Side-chain replacements in a helical minibinder against GemA

The target was the bacterial regulatory protein GemA, taken as this sequence: MTEQLNLITGLTEHERKKLFSWVASLPEEQIIEIFQDGVKRSFQLKGERPDLSGRITKYCAFVMAARKGGWDTIKGKGYRVADQEQYEDFTHLRRAAAATLVTRGRKPVLRRKILAYWGEVKALKSDGMGFRVIAGYLQSKRKLKVSATYLSKLWKEVEKND

The starting design was a minibinder of 82 residues: MSYEERVRDRAGDTALAHARRFRRKMNAVLADPEKATDEDMMNVVVEGMDDMEEILRLFAEAMESGLEEDKRKLEEAFRRLQ

Backbone model:
Amino acid sequence: MTEQLNLITGLTEHERKKLFSWVASLPEEQIIEIFQDGVKRSFQLKGERPDLSGRITKYCAFVMAARKGGWDTIKGKGYRVADQEQYEDFTHLRRAAAATLVTRGRKPVLRRKILAYWGEVKALKSDGMGFRVIAGYLQSKRKLKVSATYLSKLWKEVEKND
Amino acid sequence: MSYEERVRDRAGDTALAHARRFRRKMNAVLADPEKATDEDMMNVVVEGMDDMEEILRLFAEAMESGLEEDKRKLEEAFRRLQ
Repeated sequence: MTEQLNLITGLTEHERKKLFSWVASLPEEQIIEIFQDGVKRSFQLKGERPDLSGRITKYCAFVMAARKGGWDTIKGKGYRVADQEQYEDFTHLRRAAAATLVTRGRKPVLRRKILAYWGEVKALKSDGMGFRVIAGYLQSKRKLKVSATYLSKLWKEVEKND
Repeated sequence: MSYEERVRDRAGDTALAHARRFRRKMNAVLADPEKATDEDMMNVVVEGMDDMEEILRLFAEAMESGLEEDKRKLEEAFRRLQ
């Protein structure tokens, strides 16, 4: 089983653990997008490989969706395990989740790239860095050109407001 | 509030709960990464994939429904997935 999973996903079991840790660190809207893409990919994979069990098909499709959803972009860098906070539902979070369902994952490339590093953005913010410093970090260390203004706007859309 | 707004609110709440449940369960599996296996992670992922497939199906049906009884049933079904 593990060898078959490695061949289909292009990752080892160790690498899949890192990938799942990263997915769990993403904002909810990005987790939803990956699942949505995963469902689409699972139907494609089932058509291409009817010999696979339904469980293996779904698992591999999810991993493939996560790879395309940002894992391949970050190359295993710049993520942190997200805090396990119980958020109250806010209108903006509900709206972002619903918008993700409607757009079927057709999100601007810049937003997706920034969200792929969101675990690191949260960690830097919790260390006391302002968005200007975080933007500079992303540009120099992750080659991701983003303004402090856009990061601040994205933070308000993705995080619980303070 | 319009029917479409209610459906979007329900689907949004359901999708948020789904994402948070996945995060919680996957983090629990990966709390001891040396003991975590593909089978452990697969159990979490497959449950989440089945849930997402149902959310997408219910959302599509709700947006196409014209009958009030069907709308009520669909809103109730979304609530159960939370």

The site was largely helical, with a hydrophobic centre formed by the target's Phe20, Ile31, Phe35, Val39, Tyr59 and Phe62, bordered by its charged Lys17, Glu28, Arg55 and Lys58. The binder covered it with its first two helices and the loop between them. All structures were predicted, and every change in binding came from a computational assessment of those interfaces rather than from measurement. Each candidate was built on the running best and compared with it.

The first candidate, Asp13His + Asp38Tyr + Phe59Ile, had a neutral predicted effect. The binder's His13 exchanged a salt bridge with target Arg94 for a hydrogen bond to target Asp89, and its Ile59 no longer reached target Val102. Its Tyr38 gave up the aspartate's salt bridge with target Arg16 but also ended a like-charge approach to target Glu13, so gains and losses may have cancelled. The starting design remained the running best.

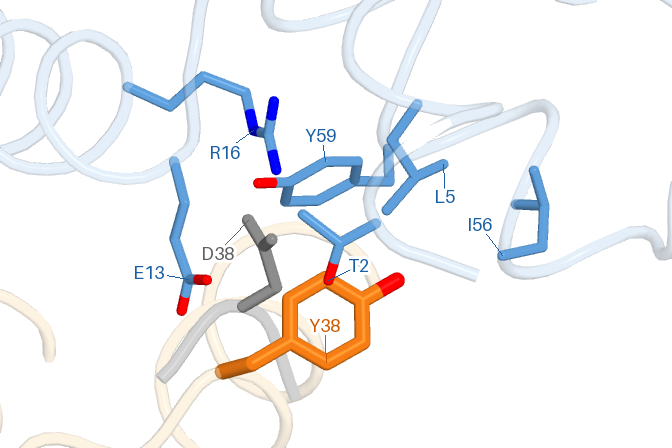
Asp38Tyr near target Glu13, Arg16 and Tyr59, with the old side chain gray, the new one orange and target residues blue. Throughout, dashed lines are the polar contacts of just the one model drawn; the text counts only contacts that most of the models share.

For Arg23Ile + Gly48Glu, the predicted effect was neutral. In the first helix, binder Arg23 had formed a salt bridge with target Glu28 and hydrogen bonds to the backbone of target Ala24 and Leu26. Isoleucine could do neither, but packed against target Ala24 and Ile31, which perhaps compensated. Binder Glu48 lay against target Phe35, which the glycine had only grazed. Neither replacement was kept.

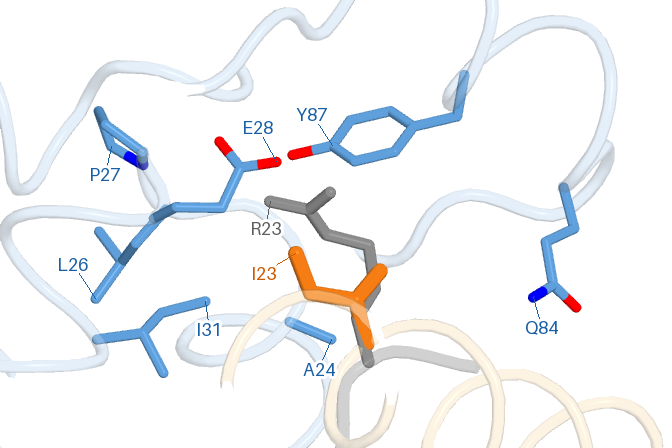
Arg23Ile beside target Ala24, Leu26, Glu28 and Ile31.

Asp13Phe + Val46Thr made no appreciable predicted difference and was set aside. Binder Phe13 rested on target Asp89 and Arg94 without the former salt bridge, suggesting that this charge pair mattered little. In the second helix, binder Thr46 kept the valine's contact with target Arg55 but lost that with Lys58.

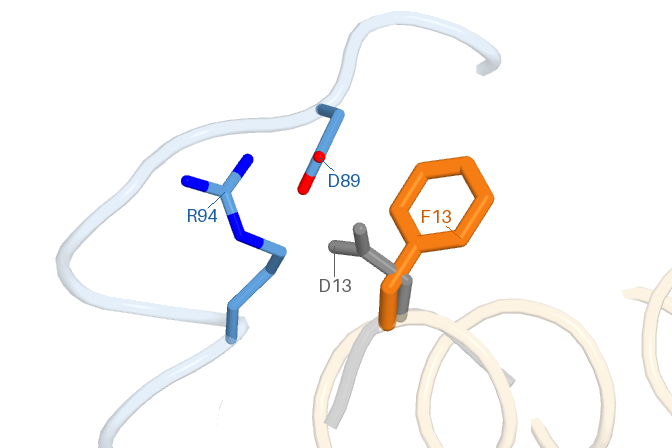
Asp13Phe beside target Asp89 and Arg94.

The predicted effect of Ala19Leu + Arg23Leu + Met41Gln was neutral, leaving the running best unchanged. Binder Leu19 extended the alanine's packing to target Ile32, and binder Leu23 traded the arginine's polar bonds for contact with target Ile31. Binder Gln41 still met target Phe20 but withdrew from Lys17 and Tyr59. Added hydrophobic contact in one helix may have offset losses in the other.

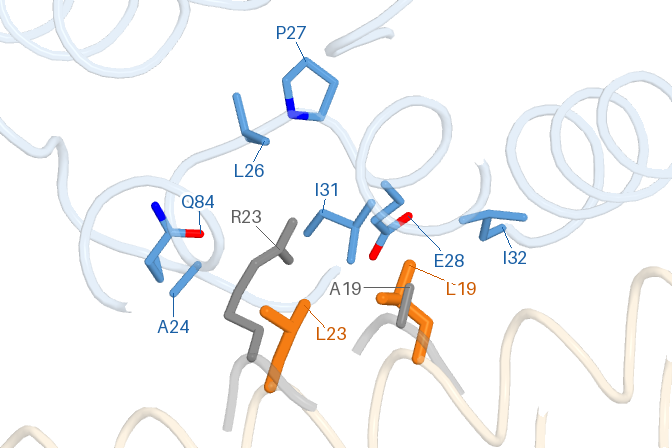
Arg23Leu and Ala19Leu near target Ala24, Glu28, Ile31 and Ile32.

With Val45Leu + Glu53Phe + Leu56Phe, predicted binding stayed level, and nothing was carried forward. Binder Leu45 added target Phe35 to the valine's aromatic partners, Phe20, Tyr59 and Phe62. Binder Phe53 met the same residues as the glutamate had, while binder Phe56 shifted from target Val39 to Leu101. Binder Phe22 meanwhile lost target Phe62, so the extra bulk seemed mainly to redistribute packing.

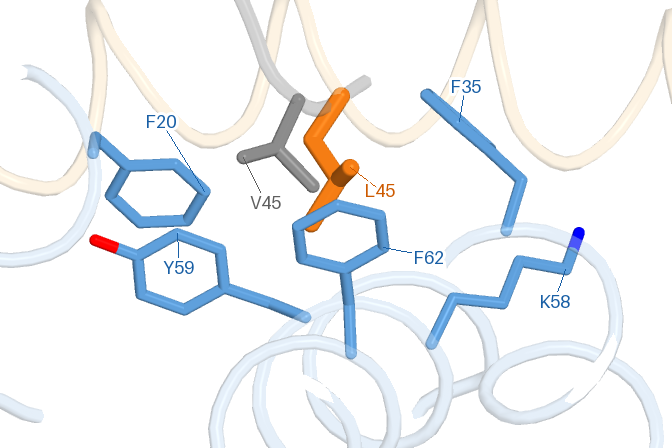
Val45Leu among target Phe20, Phe35, Tyr59 and Phe62.

Phe22Tyr + Glu69Ala had a positive predicted effect and became the running best. Binder Tyr22 retained the ring's packing on target Val23, Phe35 and Phe62, added Ala24, and formed a hydrogen bond to the backbone of target Phe20. A hydroxyl that finds a partner without disturbing its ring is a plausible source of gain. Binder position 69, in the third helix, had no stable target contact before or after, though an indirect contribution could not be excluded.

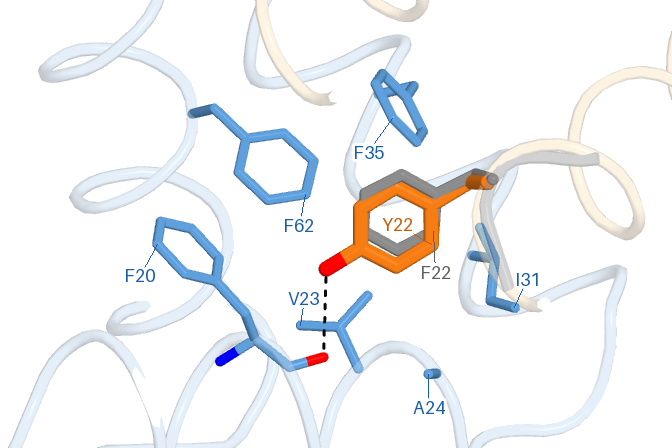
Phe22Tyr among target Phe20, Val23, Ala24, Phe35 and Phe62.

Ala15Leu + Gly48Asn + Arg57Met was neutral in its predicted effect and was not retained. Binder Leu15 kept the alanine's contact with target Ile32 but lost Leu101. Binder Asn48 packed against target Phe35 while binder His18 left that ring, apparently an even exchange. Binder Met57 only brushed target Phe43.

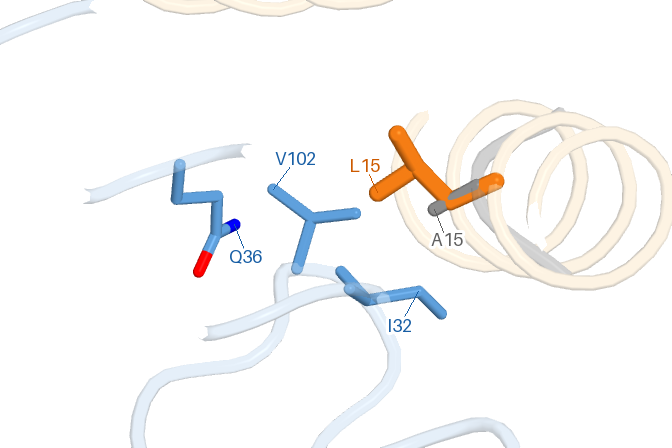
Ala15Leu near target Ile32, Gln36 and Val102, with the old binder laid onto the new pose.

For Glu39Ile + Val45Glu + Met49Asp, the predicted effect was strongly negative, and the candidate was discarded. No reliable pose emerged, so only the old contacts could be interpreted. Binder Glu39 had paired with target Arg55, while binder Val45 and Met49 had covered target Phe20, Phe35, Tyr59 and Phe62 between them. Burying carboxylates against such rings costs their hydration, a likely cause, although no replacement was tested alone.

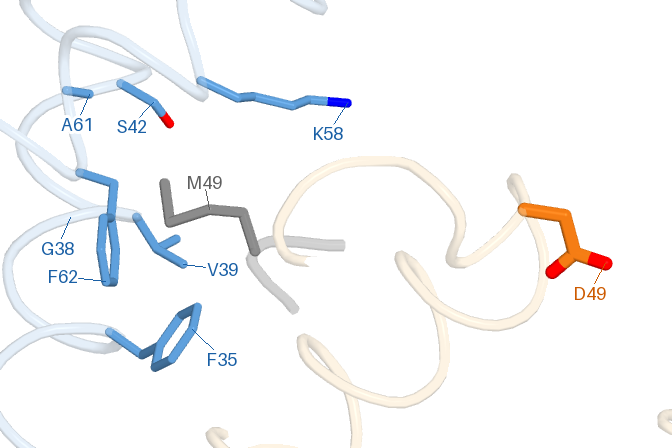
Met49Asp near target Phe35, Val39, Lys58 and Phe62, with the variant laid onto the earlier design's pose.

Asp13Trp + Ala19Tyr + Tyr22Gly had a large negative predicted effect and was dropped. Binder Gly22 lost all of the tyrosine's packing and its hydrogen bond, and binder Trp13 found no lasting partner. Binder Tyr19 met target Ile31 and Phe35 but left Glu28 and Ile32. An emptied hydrophobic centre, a helix-weakening glycine and a bulky ring in place of alanine could each have contributed.

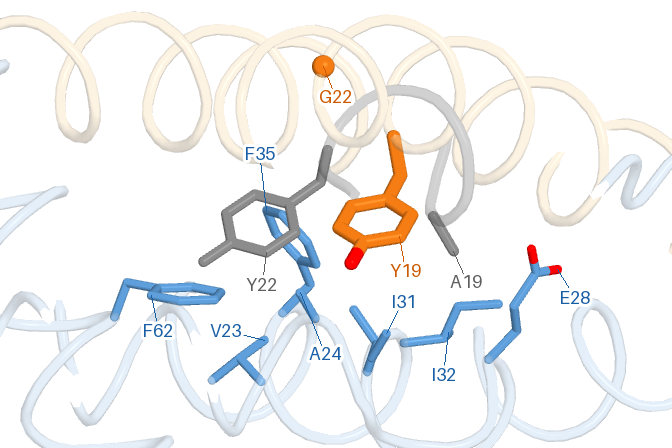
Ala19Tyr and Tyr22Gly near target Val23, Ile31, Phe35 and Phe62.

The predicted effect of Ala36Lys + Thr37Arg + Met41Phe was negative, so the running best stood. In the binder's loop, Arg37 gained a salt bridge with target Glu13, but the backbone hydrogen bonds from positions 33 and 36 to target Lys17 disappeared. Binder Phe41 also lost the methionine's contact with target Tyr59. The new charge pair apparently did not repay the disturbed fit around the loop.

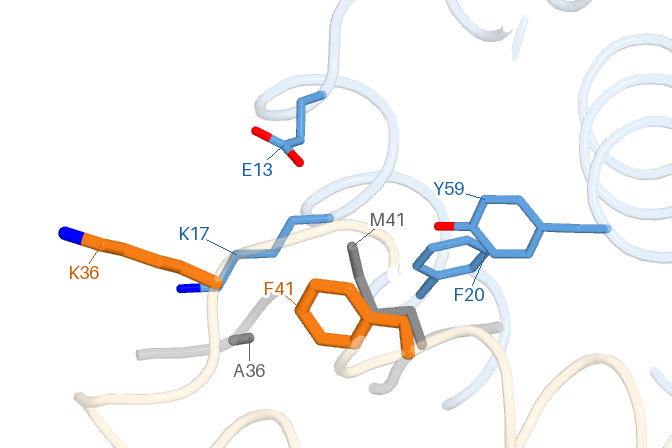
Met41Phe and Ala36Lys near target Glu13, Lys17, Phe20 and Tyr59.

Asp9Glu + Met49Phe left predicted binding essentially unchanged and was not adopted. Binder Glu9 drifted to the fringe of target Arg94. Binder Phe49 kept target Gly38, Val39 and Lys58 and reached Ser42, while losing Phe35 and Phe62. This central position thus seemed able to accept another nonpolar side chain, even one that sat differently.

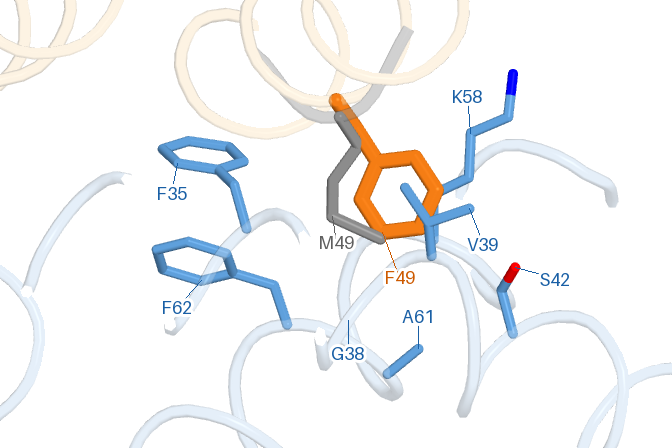
Met49Phe near target Phe35, Gly38, Val39, Ser42, Lys58 and Phe62.

Arg20His + Ala36Ser + Asp50Gln gave a negative predicted effect and was rejected. Binder Arg20 had formed salt bridges with target Glu28 and Asp89, whereas histidine offered a hydrogen bond to Glu28 and packing on target Phe90. Binder Gln50 still touched target Lys58, but without the aspartate's charge pairing. Since binder Ser36 preserved the backbone bond to target Lys17, the lost salt bridges were the likelier explanation.

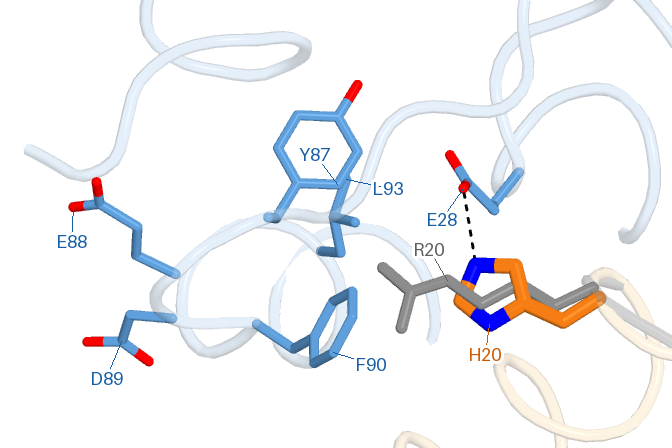
Arg20His near target Glu28, Asp89 and Phe90.

For Ala11Tyr + Arg57Met + Lys71Tyr, the predicted effect was positive, and all three replacements entered the running best. Binder Ala11 had scarcely reached target Leu101, whereas tyrosine packed against it and hydrogen-bonded to target Gln36, extending the edge of the interface. Binder positions 57 and 71 made no persistent target contact, and Arg57Met had already appeared in a neutral candidate. Tyr11 was therefore the most plausible contributor, though it was not isolated.

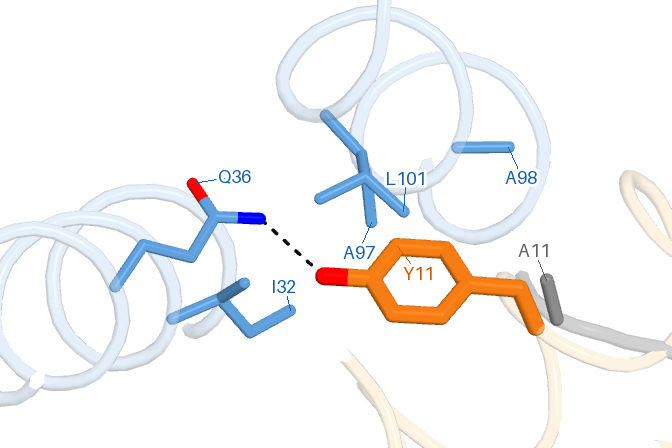
Ala11Tyr near target Ile32, Gln36 and Leu101.

Met41Phe + Met52Val + Leu56Tyr was strongly negative in its predicted effect and went no further. Binder Phe41 and Val52 kept the methionines' partners, but binder Tyr56 lost the leucine's hold on target Gln36 and Val39. Binder Leu30 also parted from target Lys17 and Phe20. It had lost Phe20 in the earlier Met41Phe candidate too, hinting that a rigid ring at binder position 41 displaced its neighbour.

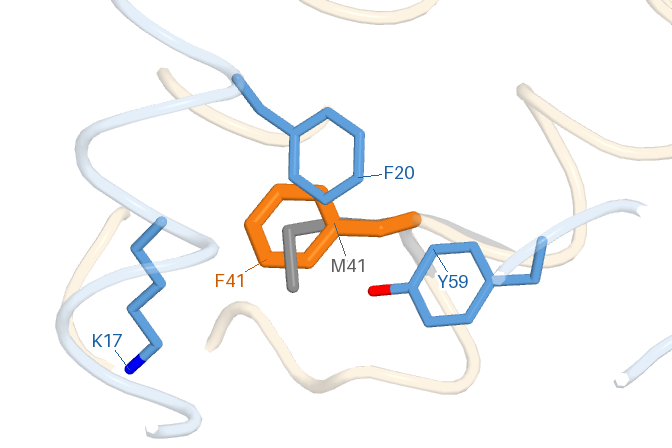
Met41Phe beside target Lys17, Phe20 and Tyr59, with the old binder laid onto the new pose.

The predicted effect of Asp13Asn + Val46Ile was negligible, and the running best stayed. Binder position 13 now lacked a stable contact with either side chain. Binder Ile46 lay against target Arg55 and Lys58 just as valine had, so its extra carbon found no new partner.

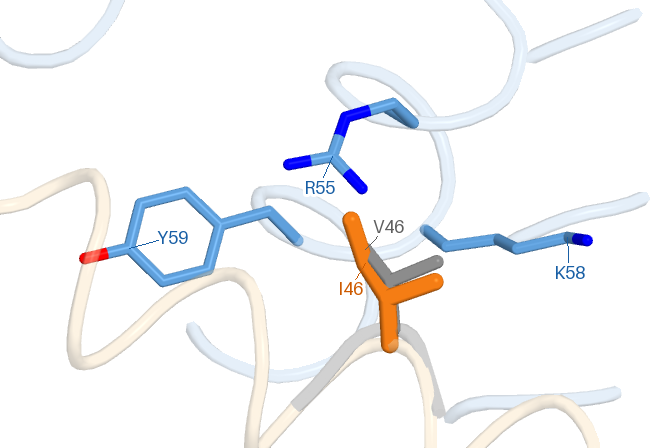
Val46Ile beside target Arg55, Lys58 and Tyr59.

Ala15Gly + Val46Phe + Leu56Phe had a neutral predicted effect and was not kept. Binder Phe46 added contact with target Gly54, binder Gly15 loosened from target Ile32, and binder Phe56 made no steady contact. The binder's Tyr11 and Tyr22 both lost their hydrogen bonds, which cautioned against treating either bond as essential.

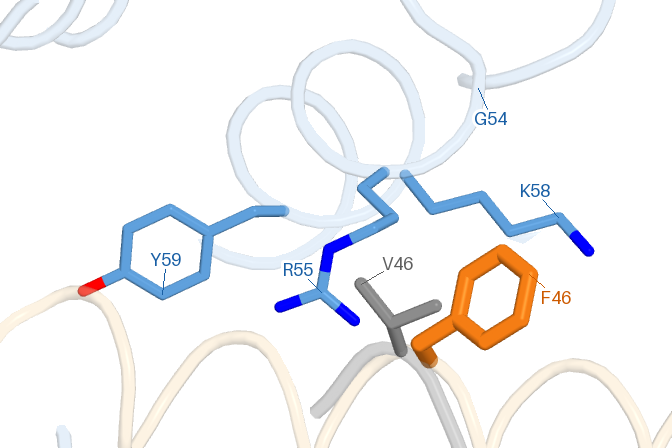
Val46Phe beside target Gly54, Arg55 and Lys58.

With Glu34Ala + Met49Tyr, the predicted effect was large and negative, and the candidate was abandoned. The loop's Glu34 had only skimmed target Lys17. Binder Tyr49 kept all the methionine's partners and added hydrogen bonds to the backbone of target Gly38 and Val39, although neighbouring packing weakened and binder Arg23 approached the like-charged target Lys122. The contacts did not readily explain so large a loss. Because phenylalanine had been tolerated here, the hydroxyl may have been costly to bury.

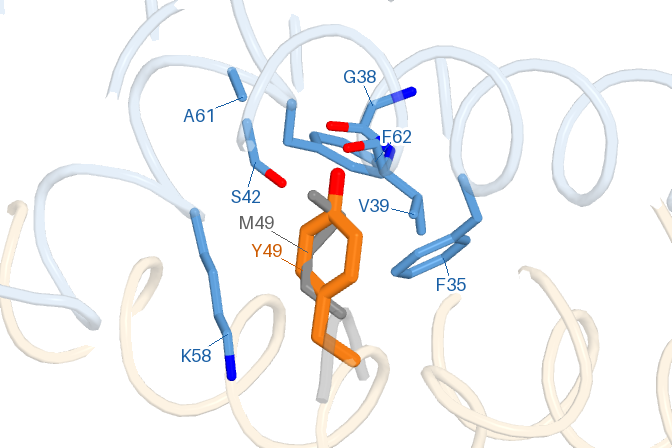
Met49Tyr among target Phe35, Gly38, Val39, Lys58 and Phe62.

Tyr22Val + Leu56His produced no clear predicted change and was not carried forward. Binder His56 lost contact with the target, and binder Val22 retained only target Phe35. However, binder Met26 picked up target Val23 and Ala24, and binder Arg23 reached target Ile31. These neighbours may have covered for the missing ring, a compensation not seen with glycine at binder position 22.

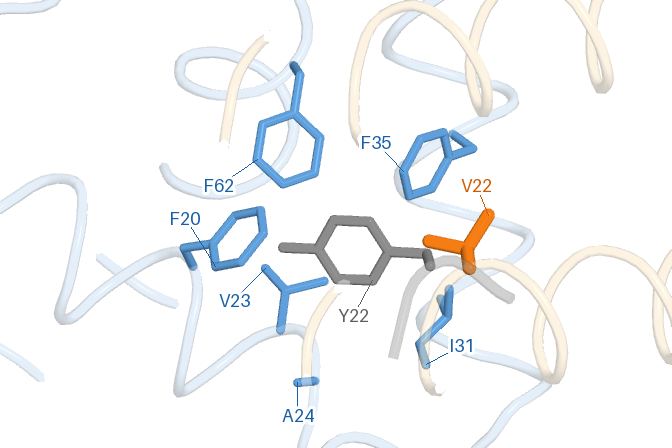
Tyr22Val near target Val23, Ala24, Ile31, Phe35 and Phe62.

The overall best design carried Ala11Tyr + Phe22Tyr + Arg57Met + Glu69Ala + Lys71Tyr. Its interface was confidently modelled, and the predicted effect relative to the start was strongly positive. Its sequence was: MSYEERVRDRYGDTALAHARRYRRKMNAVLADPEKATDEDMMNVVVEGMDDMEEILMLFAEAMESGLEADYRKLEEAFRRLQ

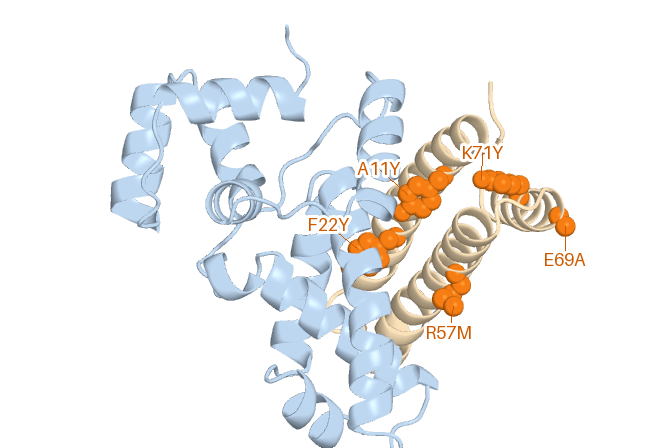
The final complex, with the target pale blue, the binder pale orange and side chains that differ from the start as orange spheres.

Taken together, the predictions favored a nonpolar binder surface over the target's Phe20, Phe35, Val39, Tyr59 and Phe62, supplied by methionine at binder positions 26, 41, 49 and 52, leucine at 30 and valine at 45. Both gains included a tyrosine that combined packing with a hydrogen bond, at binder position 22 near target Phe20 and at 11 near target Gln36 and Leu101, although valine at 22 was tolerated. At the rim, the predictions favored keeping binder Arg20 opposite target Glu28, binder Asp50 opposite target Lys58, and the loop's backbone against target Lys17. Binder positions 13, 23 and 46 accepted varied side chains.

The predictions disfavored candidates with carboxylates at binder positions 45 and 49, tyrosine at 19, 49 or 56, glycine at 22, or phenylalanine at 41. Each came with other replacements, so these were cautions rather than isolated effects. Added bulk or hydrogen bonds appeared useful only where the surrounding fit was preserved.